# Designing a minibinder against a Paenibacillus DUF3231 protein

A tryptophan near the start of the chain is the landmark of this site on a DUF3231 family protein from Paenibacillus. Greasy helical residues surround it, and a more polar patch with arginines, a glutamate and a glutamine lies further along. All structures and binding outcomes here are computer predictions, not measurements.

Target sequence: MTTIWDTVKSMLGSLTDEEPKPPLHVGEVMSLWTLLTIYEEGQLVYEVALNTTTDPELRHAVENAVKESLEDVQMIKQFLIQESVPLPPVAMAKPDSNPAGIPPGVKFTDEELANFIMGKISACIALCGQSISQCLRTDVSVMLFRSMGRLLQYSAPYRALMRKRGWIKVPPYYYPPGG

Starting binder, 94 residues: SKYRNQMYKDMIIFNTLQAFLAYSPQEKLSLLISSVKVLIAYAKDNGTTKVEELQDLLADFLAKKEAGDVTADEIEEIFAELEVITNEVEAEVN

Computed backbone of the complex, before any changes:
């Protein structure tokens, strides 16, 4: 009988590359470079959300997203530097602003912010899955798998908050005929 | 049922694998807490004798998470402890 722990150990043991590792192919480079770009631009979106939101639970969720993504950002950066891949350019940080001072025509609602952030998380999960499918280097696929797992872990309580607030856009439910 | 037990196992495998791959002891602990919550559900659903022991472990892990000072060595001890009790739960179910 194969135990849960035997399965995990087997999976970990299979996640290796022969040395010397091949160079990154263009797809691996593009995937990591794009993911890093999205994460770094995502920090700006989080900064806007923190400067805009008046909902304490959304603020807390965004603050957690900022903290949790920093590890992924740093690990991807270090990997790209080690592989001699130039880093993407990084935009200037946003200054702190008073939410009460934002003109109505440029102020996102909390619902809009939440949906925009969830859309970004969903796009990152999709990118990770697509990118893993084309990896030849196991170390790259593991980095992408780990990032996808973090995004999934974060998205569940984030979606729960959105549901509590009524911010979720629900597709029509399927109702079987004849029931 | 057979499908429900497999779903529990898949979730435990996923969370545990992610914990091994995570970068920091704090992230590893969070993932292991998630794994233990599923293991509790699995143990309960199958009427095992391990539910109370698992609930005590969960309480200990939550306290460590709140304290925010878990070390890499403590994480390795937690992995070893979870291997033992997970195997015991599976032995009772199978």
């Amino acid at each position: 009988m194969t135990t849960i722990w035997d399965t995990v150990k087997s999976m970990l043991g299979s996640l290796t590359d022969e040395e010397p590792k091949p160079p990154l192919h263009v797809g691996e480079v593009m995937s990591l470079w794009t993911l890093l770009t999205i994460y770094e631009e995502g920090q700006l979106v989080y900064e806007v959300a923190l400067n805009t939101t008046t909902d304490p639970e959304l603020r807390h969720a965004v603050e957690n997203a900022v903290k949790e993504s920093l590890e992924d950002v740093q690990m991807i950066k270090q990997f790209l530097i080690q592989e001699s891949v130039p880093l993407p350019p990084v935009a200037m940080a946003k200054p702190d602003s008073n939410p009460a001072g934002i003109p109505p025509g440029v102020k996102f609602t909390d619902e809009e912010l939440a949906n925009f952030i969830m859309g970004k998380i969903s796009a990152c999960i999709a990118l990770c899955g697509q990118s893993i499918s084309q990896c030849l280097r196991t170390d790259v696929s593991v980095m992408l798998f780990r990032s996808m797992g973090r995004l999934l872990q974060y998205s569940a309580p984030y979606r729960a908050l959105m549901r509590k607030r009524g911010w979720i856009k629900v597709p029509p439910y399927y109702y079987p005929p004849g029931g | 049922s057979k499908y429900r037990n497999q779903m529990y196992k898949d979730m435990i495998i996923f969370n545990t694998l992610q914990a091994f791959l995570a970068y920091s002891p704090q992230e590893k602990l969070s993932l292991l807490i998630s794994s233990v919550k599923v293991l509790i559900a699995y143990a309960k659903d199958n009427g095992t004798t391990k539910v109370e022991e698992l609930q005590d472990l969960l309480a200990d892990f939550l306290a460590k998470k709140e304290a925010g000072d878990v070390t890499a060595d403590e994480i390795e001890e937690i992995f070893a402890e979870l291997e033992v009790i997970t195997n015991e739960v599976e032995a009772e179910v199978n």

Mutations are always in the binder. Each variant is built on and compared with the reference, the best design so far, which changes only when a variant beats it.

## Helix 1 and its neighbours

What does F14W/E83L do? Binder Phe14 grazes target Phe145, Gly149 and Leu152, while Glu83 in helix 4 touches target Trp5 and forms a salt bridge with target Lys9. Predicted binding is weaker. The new tryptophan rests on Phe145 and the leucine keeps Trp5, but the bridge goes, as does binder Ile13's contact with target Met11. The larger ring may disturb helix 1.

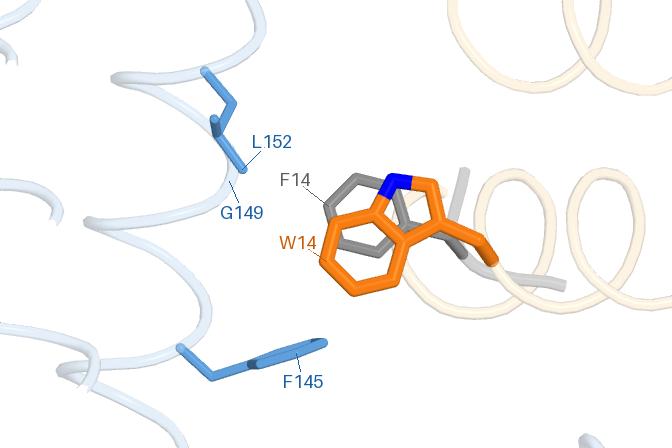
F14W beside target Phe145, Gly149 and Leu152, with the old side chain gray, the new one orange and target residues blue. Dashes in these pictures mark polar contacts in a single prediction; the text follows the consensus of the predictions, so the two can differ.

How does E27D/F79L fare? Binder Glu27 in helix 2 bridges target Arg146 and Arg150, close to the like-charged Glu71, and Phe79 lies against target Trp5. The score is about the same. The shorter aspartate bridges only Arg150 and leucine still meets Trp5, so both positions seem to have some slack.

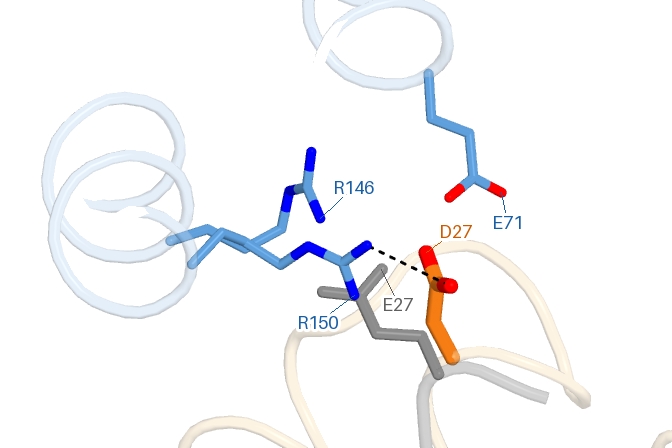
E27D with target Glu71, Arg146 and Arg150.

What about L82M/E83Q? Both original residues touch target Trp5, and Glu83 also pairs with target Lys9. Predicted binding hardly changes. Both replacements keep Trp5, though binder Thr86 loses it. The salt bridge disappears, suggesting that it contributes little.

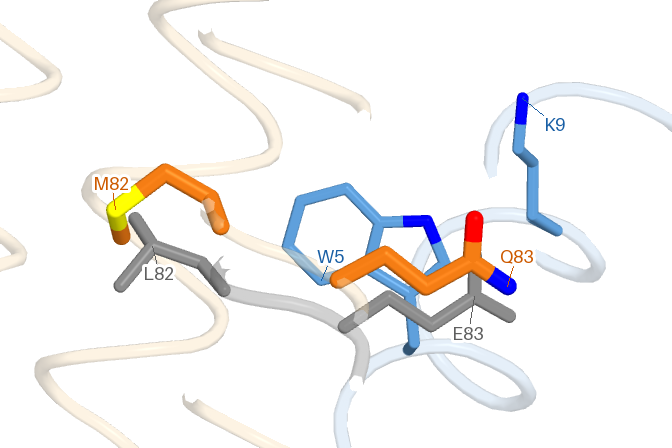
L82M/E83Q with target Trp5 and Lys9.

What follows from Y23I/T48S? Binder Tyr23, in the loop after helix 1, covers target Glu71, Met75 and Arg146 and hydrogen-bonds to that arginine; Thr48 has no lasting target contact. The variant performs much like the reference in silico. Isoleucine only brushes Arg146, and serine stays off the interface. New binder contacts with target Gly149 and Arg150 may compensate for the missing ring.

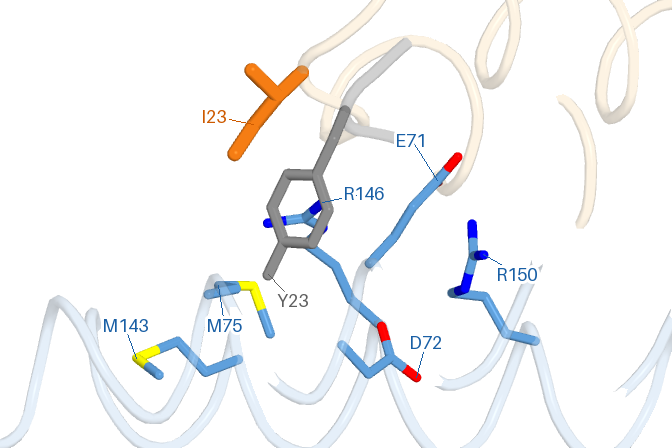
Y23I near target Glu71, Met75 and Arg146.

How does T16L/Q18M compare? In helix 1, Thr16 touches target Trp5 and Val8, and Gln18 hydrogen-bonds to the backbone of target Phe145. This variant is expected to be a stronger binder and becomes the reference. Leucine keeps the threonine's partners, methionine lies along target Arg146 and Gly149, and binder Phe14 and Glu27 gain packing with target Gln153 and Arg150, respectively. Extra nonpolar burial probably outweighs the lost hydrogen bond, though neither mutation can take sole credit.

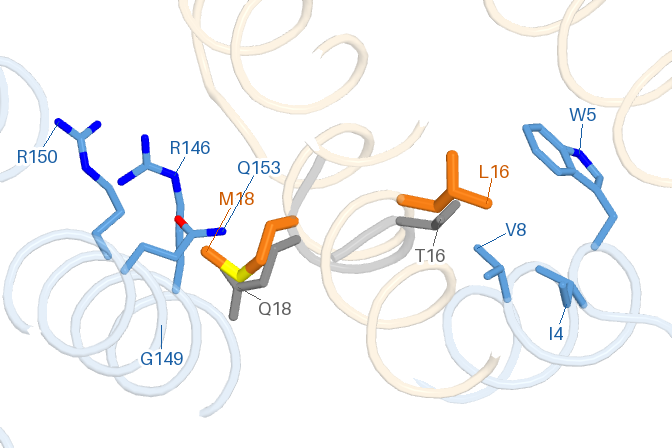
T16L/Q18M with target Trp5, Val8, Arg146 and Gly149.

## Around target Trp5 and the binder loop

What happens with L16Y/F79W? Binder Leu16 and Phe79 both touch target Trp5, and Leu16 also meets Val8. The pair is predicted to destabilize the complex. Both new rings contact Trp5 and the tyrosine adds target Ile4, but binder Leu82 loses Trp5 and the bridge to target Lys9 breaks. Enlarging both side chains may crowd this corner.

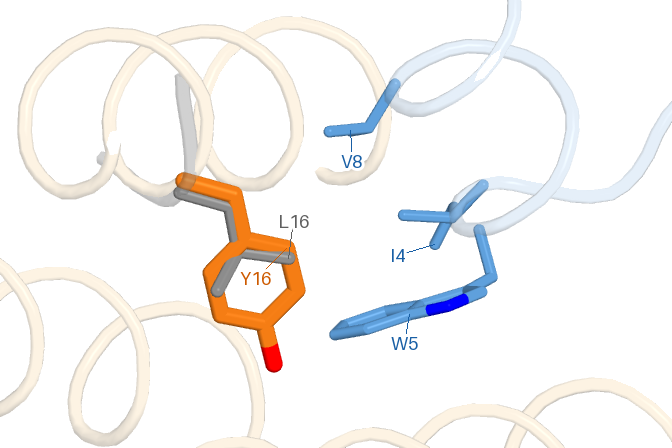
L16Y with target Ile4, Trp5 and Val8.

And L16T/Y23D? This restores threonine where leucine meets target Trp5 and Val8, and replaces the ring covering target Glu71, Met75 and Arg146. The variant underperforms in silico. Threonine keeps the same partners and aspartate bridges Arg146, but the ring's packing is gone. A new charge pair apparently cannot make up for less nonpolar surface at these positions.

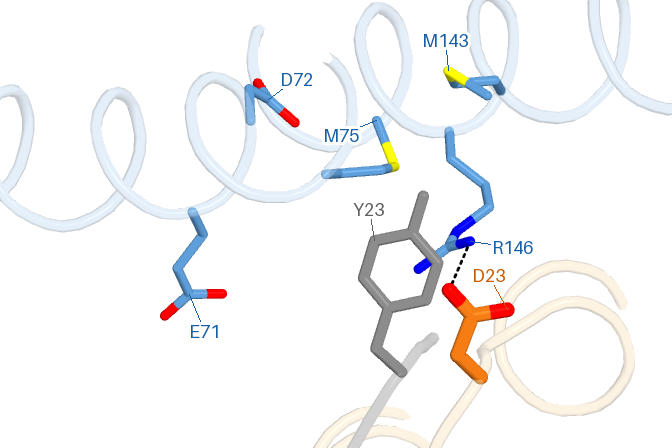
Y23D near target Glu71, Met75 and Arg146.

What comes of K9R/I12E? Binder Lys9 and Ile12, in helix 1, both lean on target Ile4. Predicted binding is far weaker. No reliable bound arrangement emerges, so the new contacts are unknown. Placing a carboxylate against a greasy isoleucine is a plausible cause, but the arginine is not tested alone.

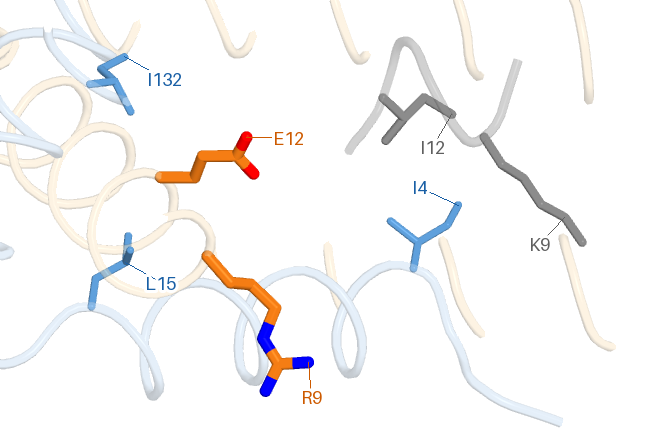
K9R/I12E near target Ile4, with the variant overlaid on the earlier design's pose.

Where does L17H/Y23R lead? Binder Leu17 sits among target Met11, Leu12 and Phe145, and Tyr23 lies over target Glu71, Met75 and Arg146. The variant is far inferior by the score, and the binder cannot be placed with confidence. Histidine would bring polar atoms into an oily patch, and the new arginine could repel target Arg146.

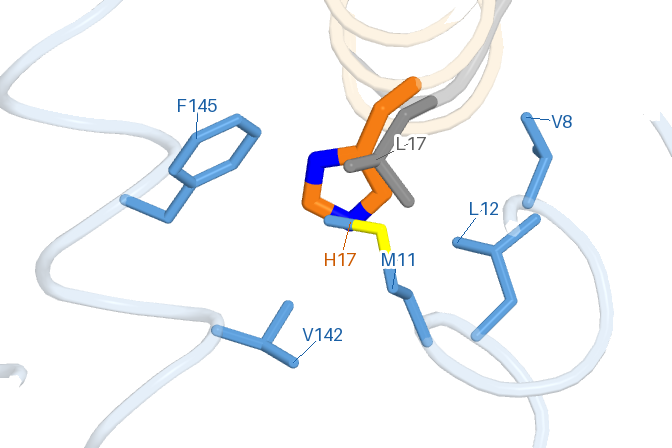
L17H among target Met11, Leu12 and Phe145.

## Helices 2 and 4 and the middle of the interface

What is the effect of L31N/L82V? Leu31 in helix 2 makes only glancing contact with target Gln153, while Leu82 in helix 4 touches target Trp5. The variant outperforms the reference in silico and replaces it. Asparagine hydrogen-bonds to Gln153 and valine retains Trp5, although the bridge to target Lys9 and binder Ile13's contact with target Ile4 lapse. Matching one amide with another may explain the gain, but valine could contribute too.

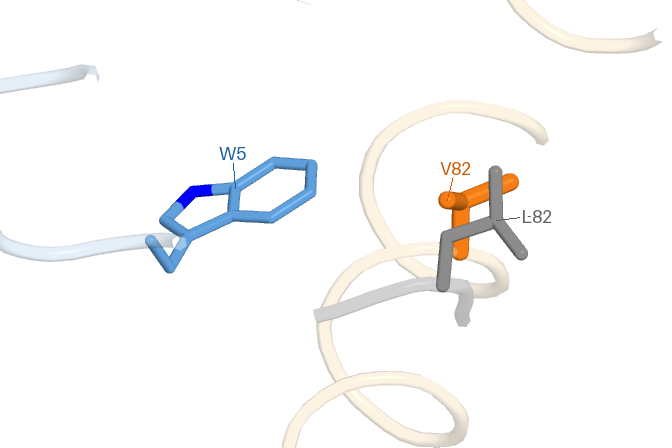
L82V beside target Trp5.

How about F20M/E90K? Binder Phe20 spans target Trp5, Val8 and Leu12. Glu90, in helix 4, touches target Thr3 and Ile4 and hydrogen-bonds to the Ile4 backbone. A much weaker binder is expected, and the modelled placement is too uncertain to read. Methionine lacks the ring's broad face and lysine cannot accept a backbone hydrogen bond, so either could be responsible.

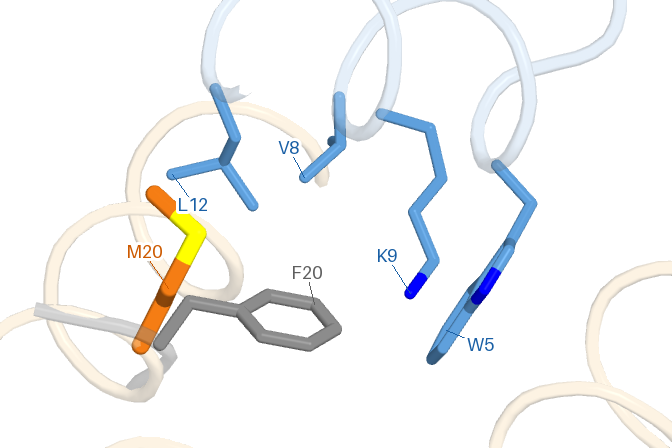
F20M near target Trp5, Val8 and Leu12, with the variant superimposed on the earlier design's pose.

What does E27R/E83P bring? Binder Glu27 pairs with target Arg146 and Arg150, and Glu83 touches target Trp5. Predicted binding weakens. The arginine gives up those bridges and rests on target Glu68. Proline still touches Trp5, but binder Phe79 no longer does. Charge reversal and a helix-breaking residue are both credible causes.

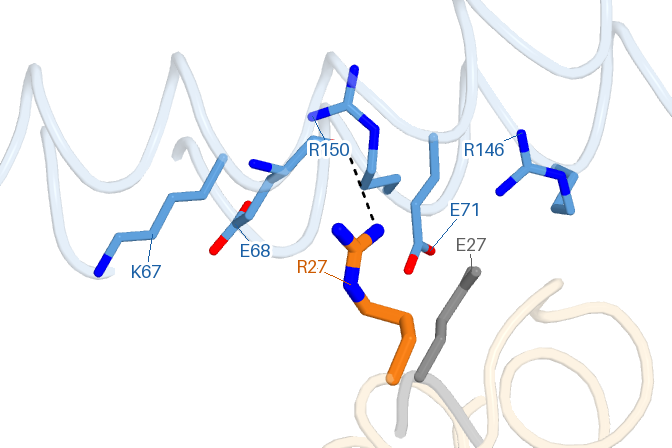
E27R with target Glu68, Glu71, Arg146 and Arg150.

How does V82Y/E83L turn out? Both binder positions border target Trp5. The variant is level with the reference by the score. Tyrosine and leucine keep that contact, and binder Thr86 joins them. This edge seems to accept varied side chains, which also points toward F14W as the likelier problem in F14W/E83L.

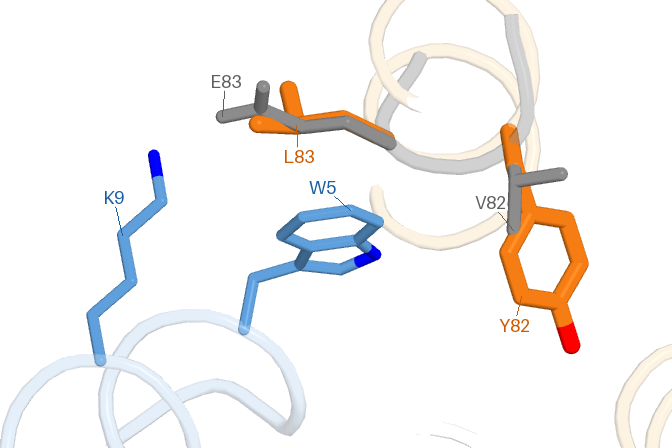
V82Y/E83L with target Trp5 and Lys9.

## The far end of helix 1 and nearby positions

What results from F20L/Y23P? Binder Phe20 contacts target Trp5, Val8 and Leu12, while Tyr23 now covers target Met75 and Arg146. The variant is inferior by the score. Leucine reaches only Leu12, proline only Arg146, and binder Val82 loses Trp5. The smaller side chains probably leave the surface underfilled.

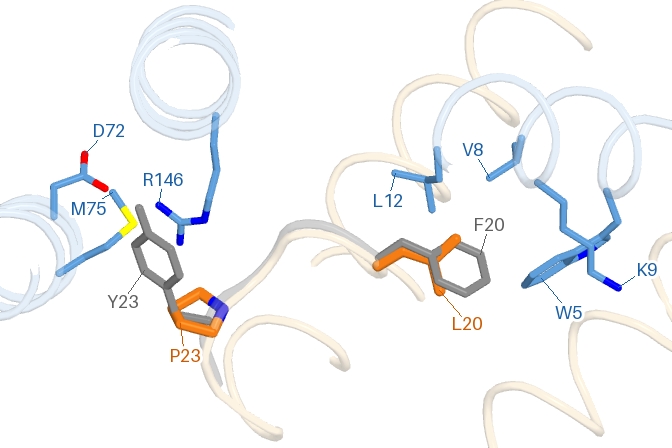
F20L/Y23P with target Trp5, Val8, Leu12, Met75 and Arg146.

What of M18G/Y23W? In this reference, Met18 stretches across target Arg146, Gly149, Arg150 and Gln153, and Tyr23 touches target Met75 and Arg146. The change is predicted to destabilize the complex greatly. Tryptophan keeps the tyrosine's partners and adds target Glu71, whereas glycine scarcely reaches target Phe145. Losing methionine's coverage is the likelier cause, and glycine also tends to loosen helices.

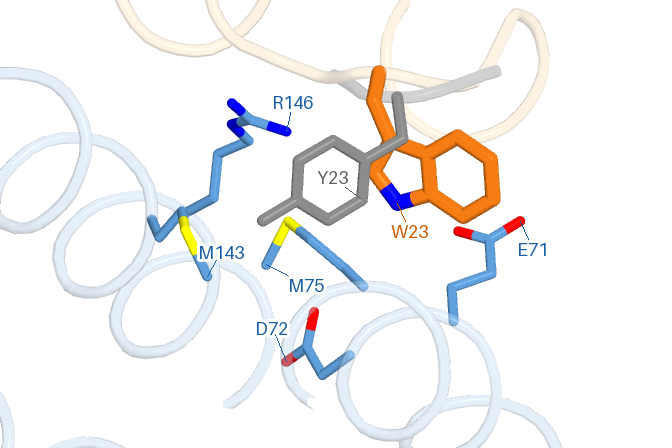
Y23W with target Glu71, Met75 and Arg146.

How does N15H/L16V perform? Binder Asn15 skims target Gln153, and Leu16 meets target Trp5 and Val8. Predicted binding is essentially unchanged. Histidine hydrogen-bonds to Gln153 and valine keeps the leucine's partners, while Trp5 trades binder Phe79 for Thr86. Small gains and losses may cancel.

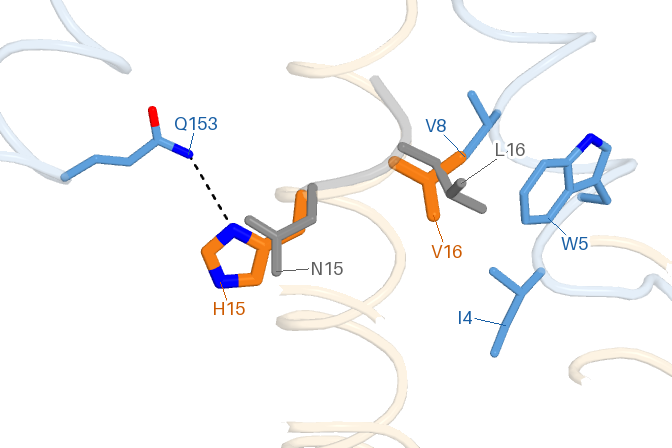
N15H/L16V with target Trp5, Val8 and Gln153.

What happens under F20Y/N31E? Binder Phe20 lies against target Trp5, Val8 and Leu12, and Asn31 hydrogen-bonds to target Gln153. The variant underperforms by a wide margin in silico. Yet tyrosine keeps the packing and adds a hydrogen bond to Trp5, and glutamate still bonds to Gln153. The contacts do not explain the drop; burying a hydroxyl or a charge may be costly.

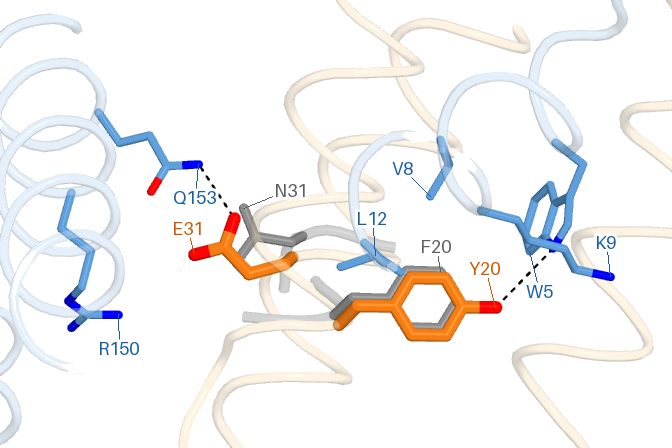
F20Y/N31E with target Trp5, Val8, Leu12 and Gln153.

And how does F20L/F79H compare? Both binder phenylalanines touch target Trp5, with Phe20 also meeting target Val8 and Leu12. This is expected to be a weaker binder. Leucine loses Val8, histidine only grazes Trp5, and binder Val82 loses its Trp5 contact. Thinner nonpolar cover around the tryptophan is a likely reason.

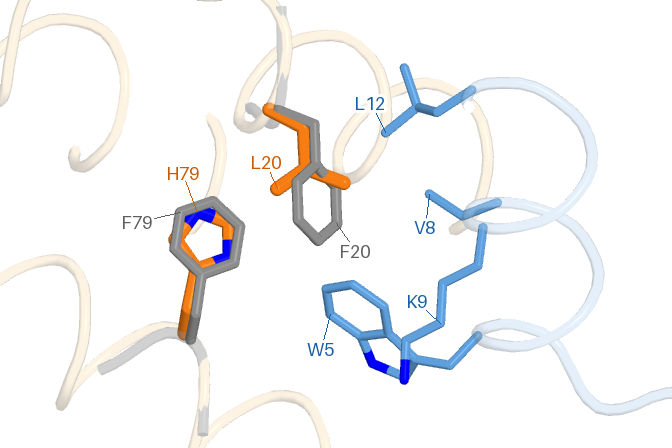
F20L/F79H with target Trp5, Val8 and Leu12.

## What the target wants from a binder

The best design carries T16L/Q18M/L31N/L82V. It is far superior to the start by the score, and its interface is predicted with confidence.

Final binder sequence: SKYRNQMYKDMIIFNLLMAFLAYSPQEKLSNLISSVKVLIAYAKDNGTTKVEELQDLLADFLAKKEAGDVTADEIEEIFAEVEVITNEVEAEVN

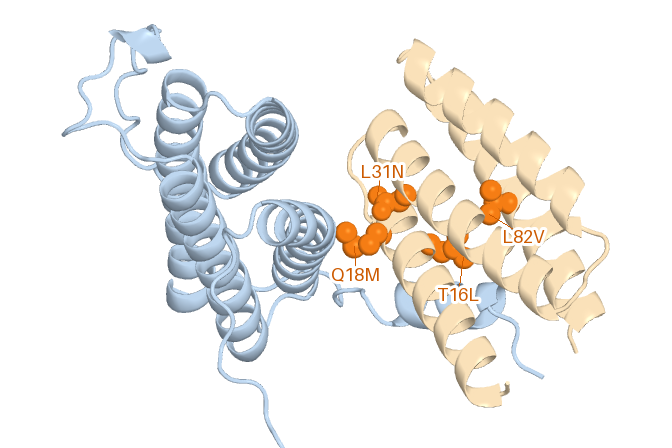
The whole final complex, with the target pale blue, the binder pale orange and side chains that differ from the start as orange spheres.

The predictions favor a nonpolar face on binder helix 1: Ile12 against target Ile4, Leu16 against target Trp5 and Val8, and Leu17 and Leu21 against target Leu12 and Phe145. Phenylalanine is favored at position 20, where every replacement appears in a poorer variant, though always with a second mutation. Position 18 suits a long, flexible methionine lying across target Arg146 to Gln153.

At the polar patch, the predictions favor an acid at binder position 27 for the target arginines and a neutral amide at 31 for target Gln153. Helix 4 flanks target Trp5 with a hydrophobic residue at 79 and tolerant positions at 82 and 83, while Glu90 holds the target Ile4 backbone.

Because mutations come in pairs, the warnings are inferences. The predictions argue against polar or charged residues on the greasy face, charge at loop position 23, charge reversal at 27 or 90, glycine or proline in the contacting helices, and enlarging positions 16 and 79 together.